# Fitting an antibody to a PqqA binding protein

How can an antibody cover a hydrophobic patch when charged side chains lie all around it? Burying leucine and phenylalanine is generally rewarding, but taking water away from a neighboring aspartate or lysine carries a cost. That was the problem posed by this site on a PqqA binding protein from Alphaproteobacteria.

The target sequence was: MITAQSQPALSRGVKLRFDQAREAWVLLAPERMFALDQPSTEILKLVDGERTVEAISDDLAARFNAPRDVILADVVTFLEDLRQKGAVRS

The starting antibody Fv was: VH: EVQLVESGGGVVQPGGSLRLSCVASGFTFSSYGMNWVRQAPGKGLEWVAFVWKYSGFKYYAESVRGRFTISRDDSKNTVFLQMDSLRPEDTAIYYCAKDAWGNGYLDEEDYTDHWGQGTLVTVSS VL: QSALTQPASVSGSPGQSITISCTGTTSDVGSLGFVSWYQQHPGKAPKAIIFDVSKRPSGISNRFSGSKFGNTASLTISGLQAEDEADYYCAADSDSEPVLFGGGTKVTVL

The predicted pose of the binder on its target:
Amino acid sequence: MITAQSQPALSRGVKLRFDQAREAWVLLAPERMFALDQPSTEILKLVDGERTVEAISDDLAARFNAPRDVILADVVTFLEDLRQKGAVRS
Amino acid sequence: EVQLVESGGGVVQPGGSLRLSCVASGFTFSSYGMNWVRQAPGKGLEWVAFVWKYSGFKYYAESVRGRFTISRDDSKNTVFLQMDSLRPEDTAIYYCAKDAWGNGYLDEEDYTDHWGQGTLVTVSS
Amino acid sequence: QSALTQPASVSGSPGQSITISCTGTTSDVGSLGFVSWYQQHPGKAPKAIIFDVSKRPSGISNRFSGSKFGNTASLTISGLQAEDEADYYCAADSDSEPVLFGGGTKVTVL
């Protein structure tokens, strides 16, 4: 379960990369690829196994000029979905 | 059947305000981002604003930044566009459109495309 | 951000093929990885006819095809028919905007 204090990282074998053929950011996993929209890309660029979800959310809240608690809830929900799909670990 | 119904358009003077609504049905509204796209009479399409499925993430075209606010209420399946400090160049038909990409990413192809029929905003003295 | 550049108009005779170009103008827009194409008949809302460069939504004729080379996407309409007379817009995302439309191309069937 992802929480505000989690330090999420991409699961083993999962990489965030710019796909030259698509000219777009993707999340590559061993058996699948996730094409990313812009908000998803911004969140995942901050996922490094060291930043807490709270720290990630503070950065994004400032960038989007949005309430921190709203961004935090959004980031937790997004990363929990990817954790359940095996792309994110904490 | 997916439907998007815009409302709230009308005639206002420059400097005035309007609030547009778009009521959605026929899909899981909370799973998709929503856009406003406008088209001035006889002109092309111009993207205006986007709110992600996670409502804290909002994007605006430079031409409307600071004047327009997009928001959503998932309990009412509705996306809003609050338009303040309106200018004559904001005159357009405003469409709401469902983002094609569910969940913020594509792990399997599930493309859909749905637009409302639009609501007219006229900013004129 | 720079708009995507499309020709203002393209025309063709029934049964012919026409191609509409869509060119990105900056490096932060030069990605056409998720290029879509929209058809709009007068008085109607736009309708997607191509997404993800070359894929057709369900119910769209295979007379419509899309491709990309370098910083230019192309929509080709083969077997041109009177019903194809409409405005056509390309759309892509950029680093700063989730949707960026081209200026539109009016297709006339002669």

Nobody measured binding here; all structures and outcomes were computed. Numbering ran sequentially along each chain, without an antibody scheme. I will label antibody residues heavy or light, leaving the rest to the target, and call the best design at each point the template.

## Heavy Y54N

The first change, heavy Y54N, ranked far lower than the starting template. In CDR-H2, the tyrosine had rested against the target's Asp74, Thr77 and Phe78. With asparagine, the complex could not be modelled reliably, perhaps because a small amide could not cover that stretch of helix.

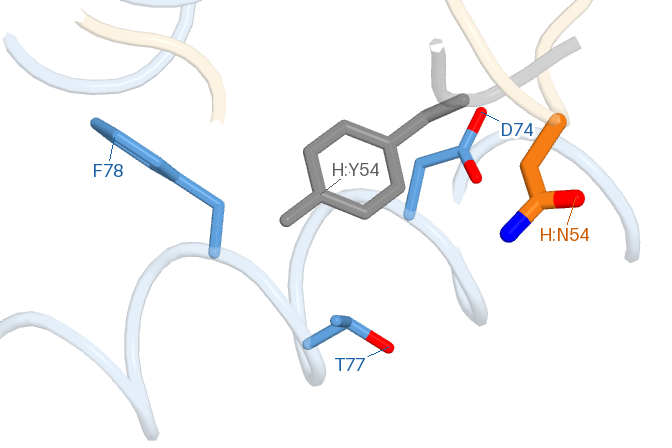
Heavy Y54N beside target Asp74, Thr77 and Phe78, with the old side chain gray, the new one orange and target residues blue. Throughout, dashed lines are the polar contacts of just the one model drawn; some don't hold up in repeat predictions, and the text doesn't count them.

## Heavy Y59W

Heavy Y59W was computed to be strongly unfavorable. This CDR-H2 tyrosine had lain against the target's Gln38, Pro39 and Phe64. Tryptophan kept the aromatic character but may have been too bulky, though the resulting pose was too uncertain to tell.

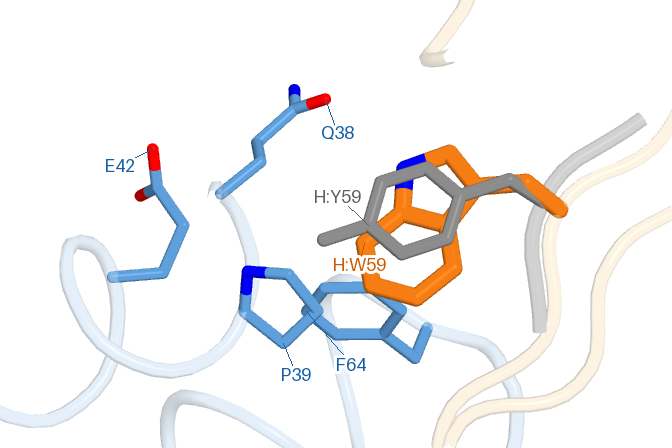
Heavy Y59W with target Gln38, Pro39, Glu42 and Phe64.

## Heavy L106S and light D95R/E97G

Heavy L106S with light D95R/E97G was predicted to improve binding, and this design became the template. In CDR-H3, heavy Ser106 gave up leucine's packing against Ala35 but kept the backbone hydrogen bond to it. In CDR-L3, light Asp95 had made a backbone hydrogen bond to Gln38, whereas arginine lay against Ala35 and Asp37. Light Glu97 had only grazed Gln38, and glycine made no lasting contact.

Elsewhere, the close approach of heavy Asp99 to the similarly charged Asp37 disappeared, as did light Asp52's salt bridge to Arg22. Less negative charge near Asp37 plausibly helped, but no single change could take the credit.

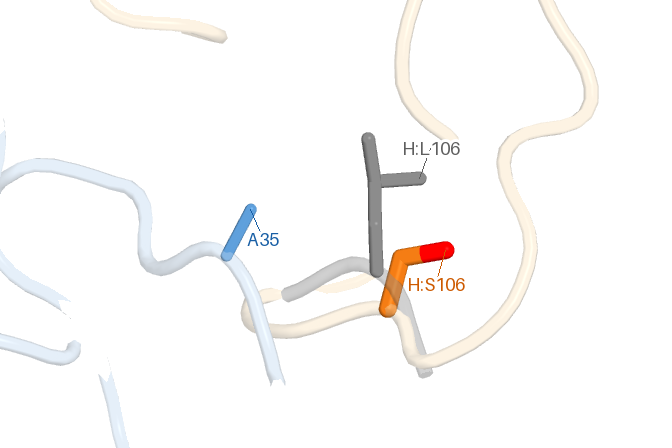
Heavy L106S beside target Ala35.

## Heavy F57Y

Heavy F57Y ranked far below the new template. The CDR-H2 phenylalanine had nestled among the target's Pro39, Ile43, Leu60, Phe64, Ile71 and Asp74. Tyrosine yielded no dependable pose, and a likely reason was the cost of burying a hydroxyl in that mostly hydrophobic pocket.

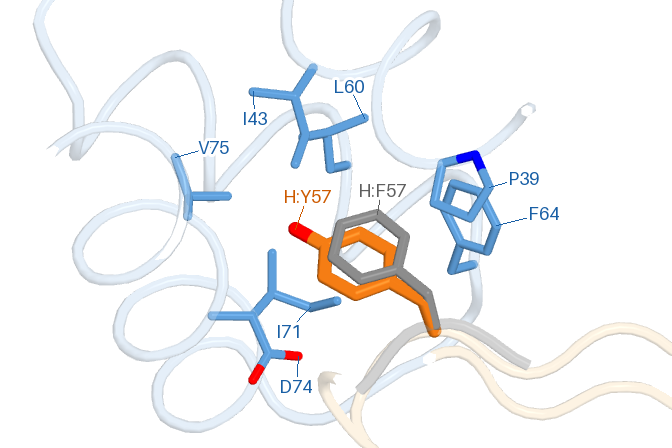
Heavy F57Y, laid onto the earlier design's pose, among target Pro39, Ile43, Leu60, Phe64 and Ile71.

## Heavy D107W and light R95N

Together, heavy D107W and light R95N were predicted to impair binding. In the template, heavy Asp107 formed a salt bridge with Arg32 and touched the target's Phe34; tryptophan found no steady partner. Light Asn95 merely brushed Gln38, giving up arginine's contacts with Ala35 and Asp37. New hydrogen bonds from light Gly33 and light Lys68 to the target's backbone apparently did not compensate.

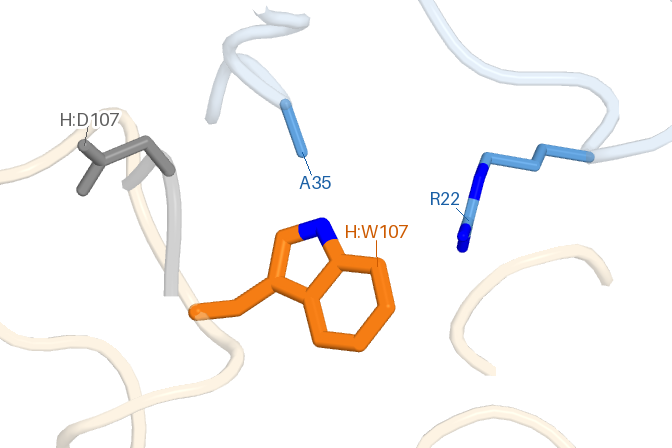
Heavy D107W with target Arg22 and Ala35, the old binder laid onto the new pose.

## Heavy F57Y and light G30T

Pairing heavy F57Y with light G30T was computed to be highly unfavorable, and the antibody's placement became uncertain. Light Gly30, in CDR-L1, had no stable contact to lose. The tyrosine in the hydrophobic pocket was the likelier cause, having produced a similar fall alone.

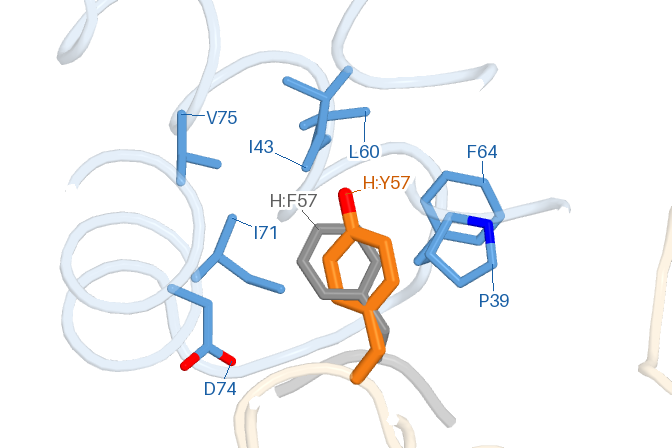
Heavy F57Y among target Ile43, Leu60, Phe64, Ile71 and Val75.

## Heavy Y54F/Y59K/G104L

The design carrying heavy Y54F/Y59K/G104L ranked far lower and gave no trustworthy structure. It removed a hydroxyl from the ring beside Asp74, Thr77 and Phe78, and replaced the ring against Pro39 and Phe64 with a charged chain. It also added bulk at heavy Gly104, whose backbone had hydrogen-bonded to Asp37 and Ser40. Any of these could have been responsible.

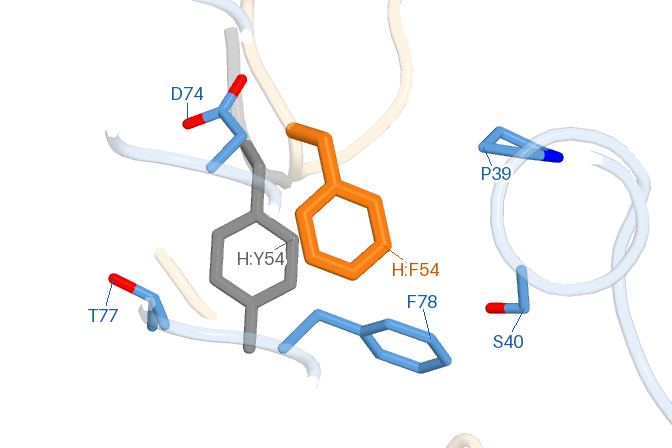
Heavy Y54F with target Pro39, Ser40, Asp74, Thr77 and Phe78.

## Heavy W52Y and light F34V

Heavy W52Y plus light F34V was predicted to impair binding severely. Heavy Trp52 had done two jobs, hydrogen-bonding to Asp37 while covering Pro39, Ser40, Ile43 and Phe78. Light Phe34 had leaned on Arg22 and Ala24. Smaller side chains may have left gaps at both places, but the pose was unresolved and the effects inseparable.

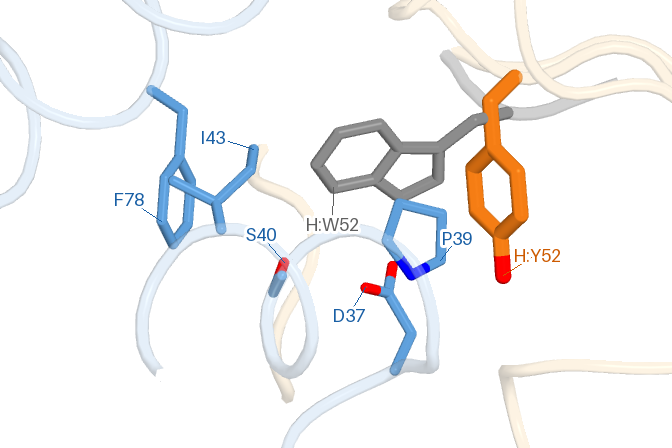
Heavy W52Y with target Asp37, Pro39, Ser40, Ile43 and Phe78.

## Heavy G56N

Heavy G56N ranked lower than the template. The glycine had bonded to Asp74 through its backbone. Asparagine also hydrogen-bonded to Asp74 and reached Val70, while heavy Tyr59 gained a bond to Glu42. These contacts did not explain the decline; possibly the loop preferred glycine's backbone freedom.

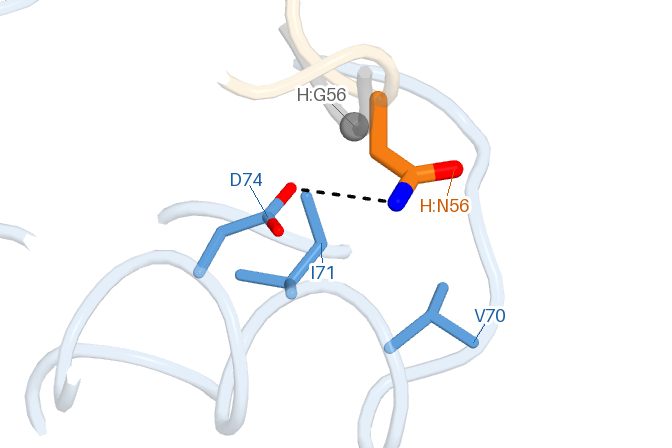
Heavy G56N beside target Val70, Ile71 and Asp74.

## Heavy Y54N/Y105L

Heavy Y54N/Y105L was computed to be very unfavorable, leaving the complex poorly defined. Heavy Tyr105, in CDR-H3, had touched the target's Phe34, Leu36, Phe78 and Leu82 and hydrogen-bonded to Asp81 and Lys85. But the design also lost heavy Tyr54's ring against the helix, a change already costly alone, so it said little about leucine.

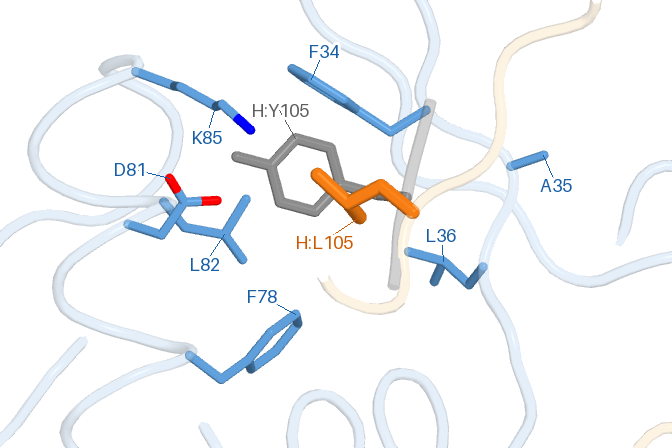
Heavy Y105L with target Phe34, Leu36, Phe78, Asp81, Leu82 and Lys85.

## Heavy Y105L

By itself, heavy Y105L ranked higher and was carried into the template, which pointed to heavy Y54N as the preceding design's problem. Leucine kept contact with the target's Phe34 and Leu82 while surrendering tyrosine's hydrogen bonds to Asp81 and Lys85.

The surrounding interface shifted too. Heavy Phe57 traded Pro39 for Val75, light Ser96 gained a backbone hydrogen bond with Gln38, and heavy Gly104 lost its bond with Asp37. A smaller hydrophobic side chain may have let the loops settle more comfortably.

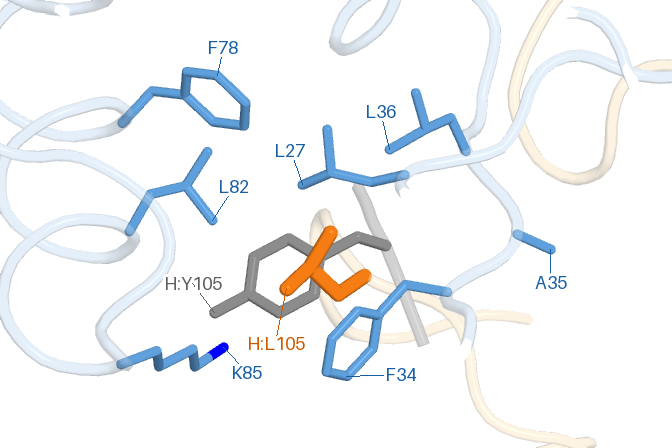
Heavy Y105L with target Leu27, Phe34, Leu36, Phe78, Leu82 and Lys85.

## Heavy D107E

Heavy D107E was computed to be essentially neutral, so the template stayed. By now the aspartate only skimmed Arg32, and glutamate held no persistent contact. Lengthening a loosely engaged side chain without altering its charge seemed to matter little.

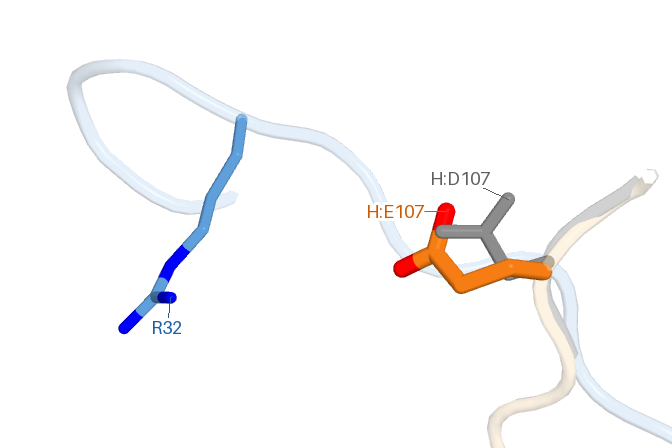
Heavy D107E with target Arg32.

## Light G33M/S96Y

Light G33M/S96Y was predicted to impair binding greatly, and no reliable arrangement emerged. Light Gly33 had sat at the fringe of Arg22 and Glu23, while light Ser96 met Asp37 and bonded to Gln38's backbone. Both small residues became large, so crowding at either was plausible.

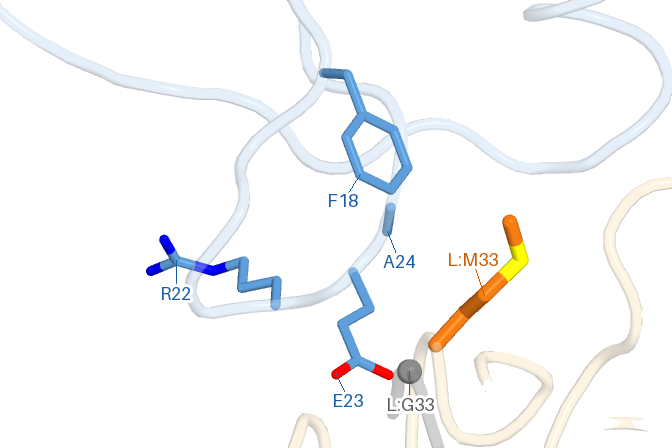
Light G33M with target Phe18, Arg22, Glu23 and Ala24.

## Heavy L105I and light G30R

With heavy L105I and light G30R, the design ranked far lower. Isoleucine retained leucine's contacts with the target's Phe34 and Leu82 and added Leu36, and light Arg30 reached Gln38 where glycine had no regular partner.

The cost may have lain elsewhere. Heavy Gly104 regained its backbone bond, but heavy Asp99 again approached the negative Asp37, and heavy Phe57 swapped Val75 back for Pro39. Light Lys68 lost its salt bridge to Glu23, and light Ser96 its packing against Asp37. Either change could have driven this rearrangement.

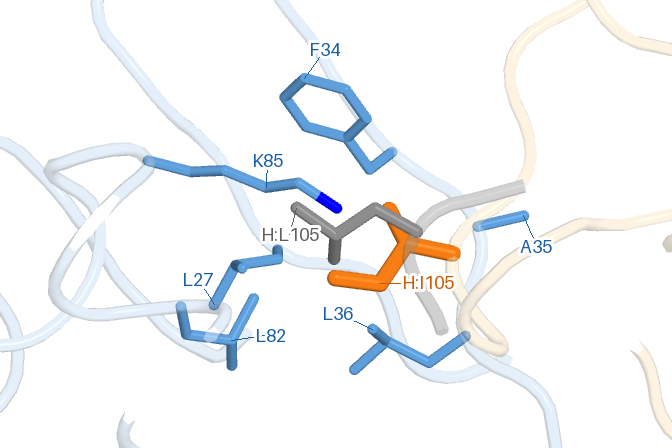
Heavy L105I among target Leu27, Phe34, Leu36, Leu82 and Lys85.

## Heavy W52F/S106I/D113N

Heavy W52F/S106I/D113N was computed to be sharply unfavorable, with the pose in doubt. Phenylalanine could not supply heavy Trp52's hydrogen bond to Asp37. Heavy Ser106 had held Ala35 through its backbone, and heavy Asp113 had no consistent contact. That made the lost tryptophan the natural suspect, although no design changed it alone.

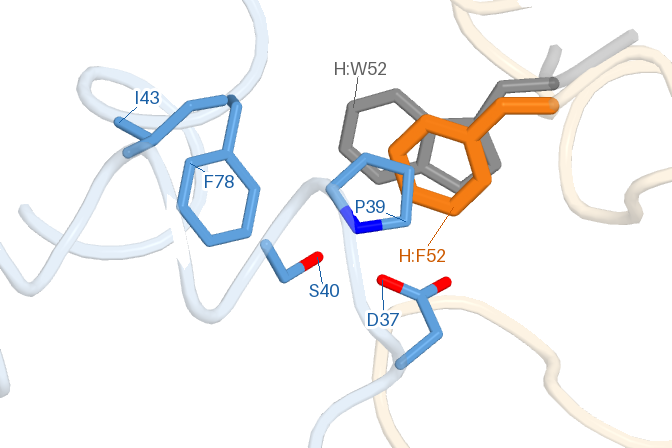
Heavy W52F with target Asp37, Pro39, Ser40, Ile43 and Phe78.

## Heavy N103D/G104N

Heavy N103D/G104N was predicted to improve binding, and both changes entered the template. Heavy Asn103 had scarcely reached Lys85; aspartate formed a salt bridge with it, despite lying near the negative Asp81. Heavy Gly104 had only faint contacts with Ala35, Leu36, Asp37 and Ser40; asparagine settled against Phe78 and Leu82 and hydrogen-bonded to Asp81. Together they seemed to suit this helix's mixture of charged and hydrophobic groups.

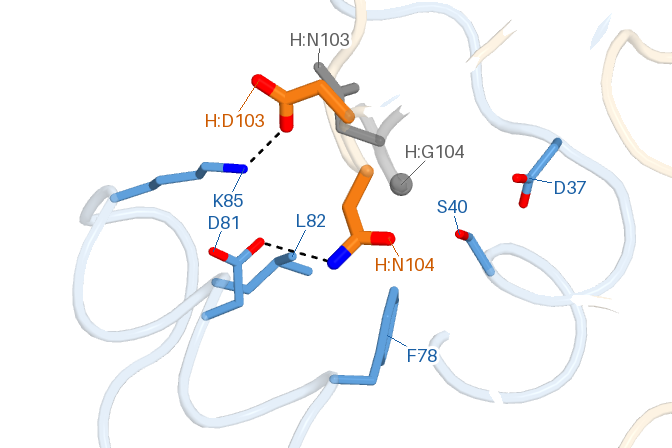
Heavy N103D/G104N with target Asp37, Ser40, Phe78, Asp81, Leu82 and Lys85.

## Light P98G

Light P98G ranked lower. The CDR-L3 proline had pressed against Gln38, which glycine hardly reached. Light Ser96 lost its packing with Asp37, heavy Tyr59 let go of Glu42, and light Lys55 came near the likewise positive Arg22. Proline's rigidity may have helped hold the interface in register.

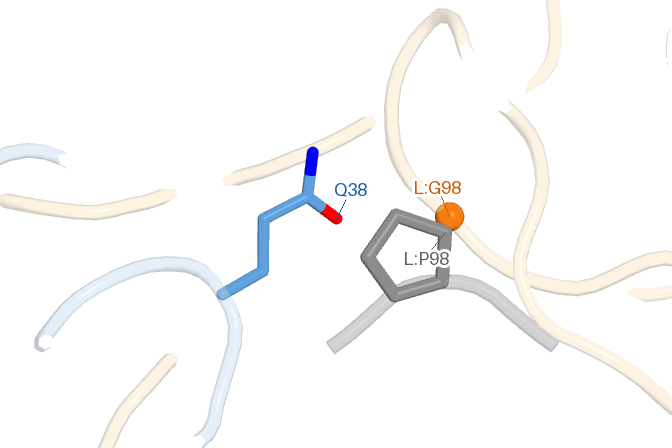
Light P98G beside target Gln38.

## Heavy N103D/G104N/Y105L/L106S and light D95R/E97G

The best design overall carried these six changes. It ranked far higher than the starting antibody, and its interface was predicted with confidence.

Its sequence was: VH: EVQLVESGGGVVQPGGSLRLSCVASGFTFSSYGMNWVRQAPGKGLEWVAFVWKYSGFKYYAESVRGRFTISRDDSKNTVFLQMDSLRPEDTAIYYCAKDAWGDNLSDEEDYTDHWGQGTLVTVSS VL: QSALTQPASVSGSPGQSITISCTGTTSDVGSLGFVSWYQQHPGKAPKAIIFDVSKRPSGISNRFSGSKFGNTASLTISGLQAEDEADYYCAADSRSGPVLFGGGTKVTVL

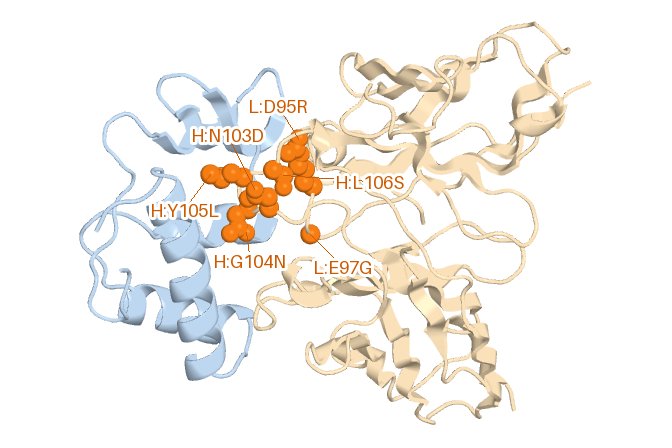
The whole final complex, with the target pale blue, the binder pale orange and side chains that differ from the start as orange spheres.

## What the predictions favored

So what did this target want? The predictions favored an aromatic CDR-H2: heavy Trp52 bonding to Asp37, heavy Tyr54 against the helix at Phe78, heavy Phe57 in the hydrophobic pocket, and heavy Tyr59 reaching Phe64 and Glu42, with glycine at heavy 56.

In CDR-H3, they favored an acid at heavy 103 facing Lys85 together with an amide at heavy 104 facing Asp81, leucine at heavy 105 against the target's Phe34, and probably an acid at heavy 107 near Arg32. Light Arg95, light Ser96 and light Pro98 covered Asp37 and Gln38, while light Gly33, light Phe34 and light Lys68 held Glu23 and Ala24.

They argued against a hydroxyl at heavy 57, asparagine at heavy 54 or 56, tryptophan at heavy 59 and glycine at light 98. More tentatively, since those changes came in groups, they discouraged shrinking heavy Trp52, enlarging light Gly33 and light Ser96, and bringing negative charge close to the target's Asp37.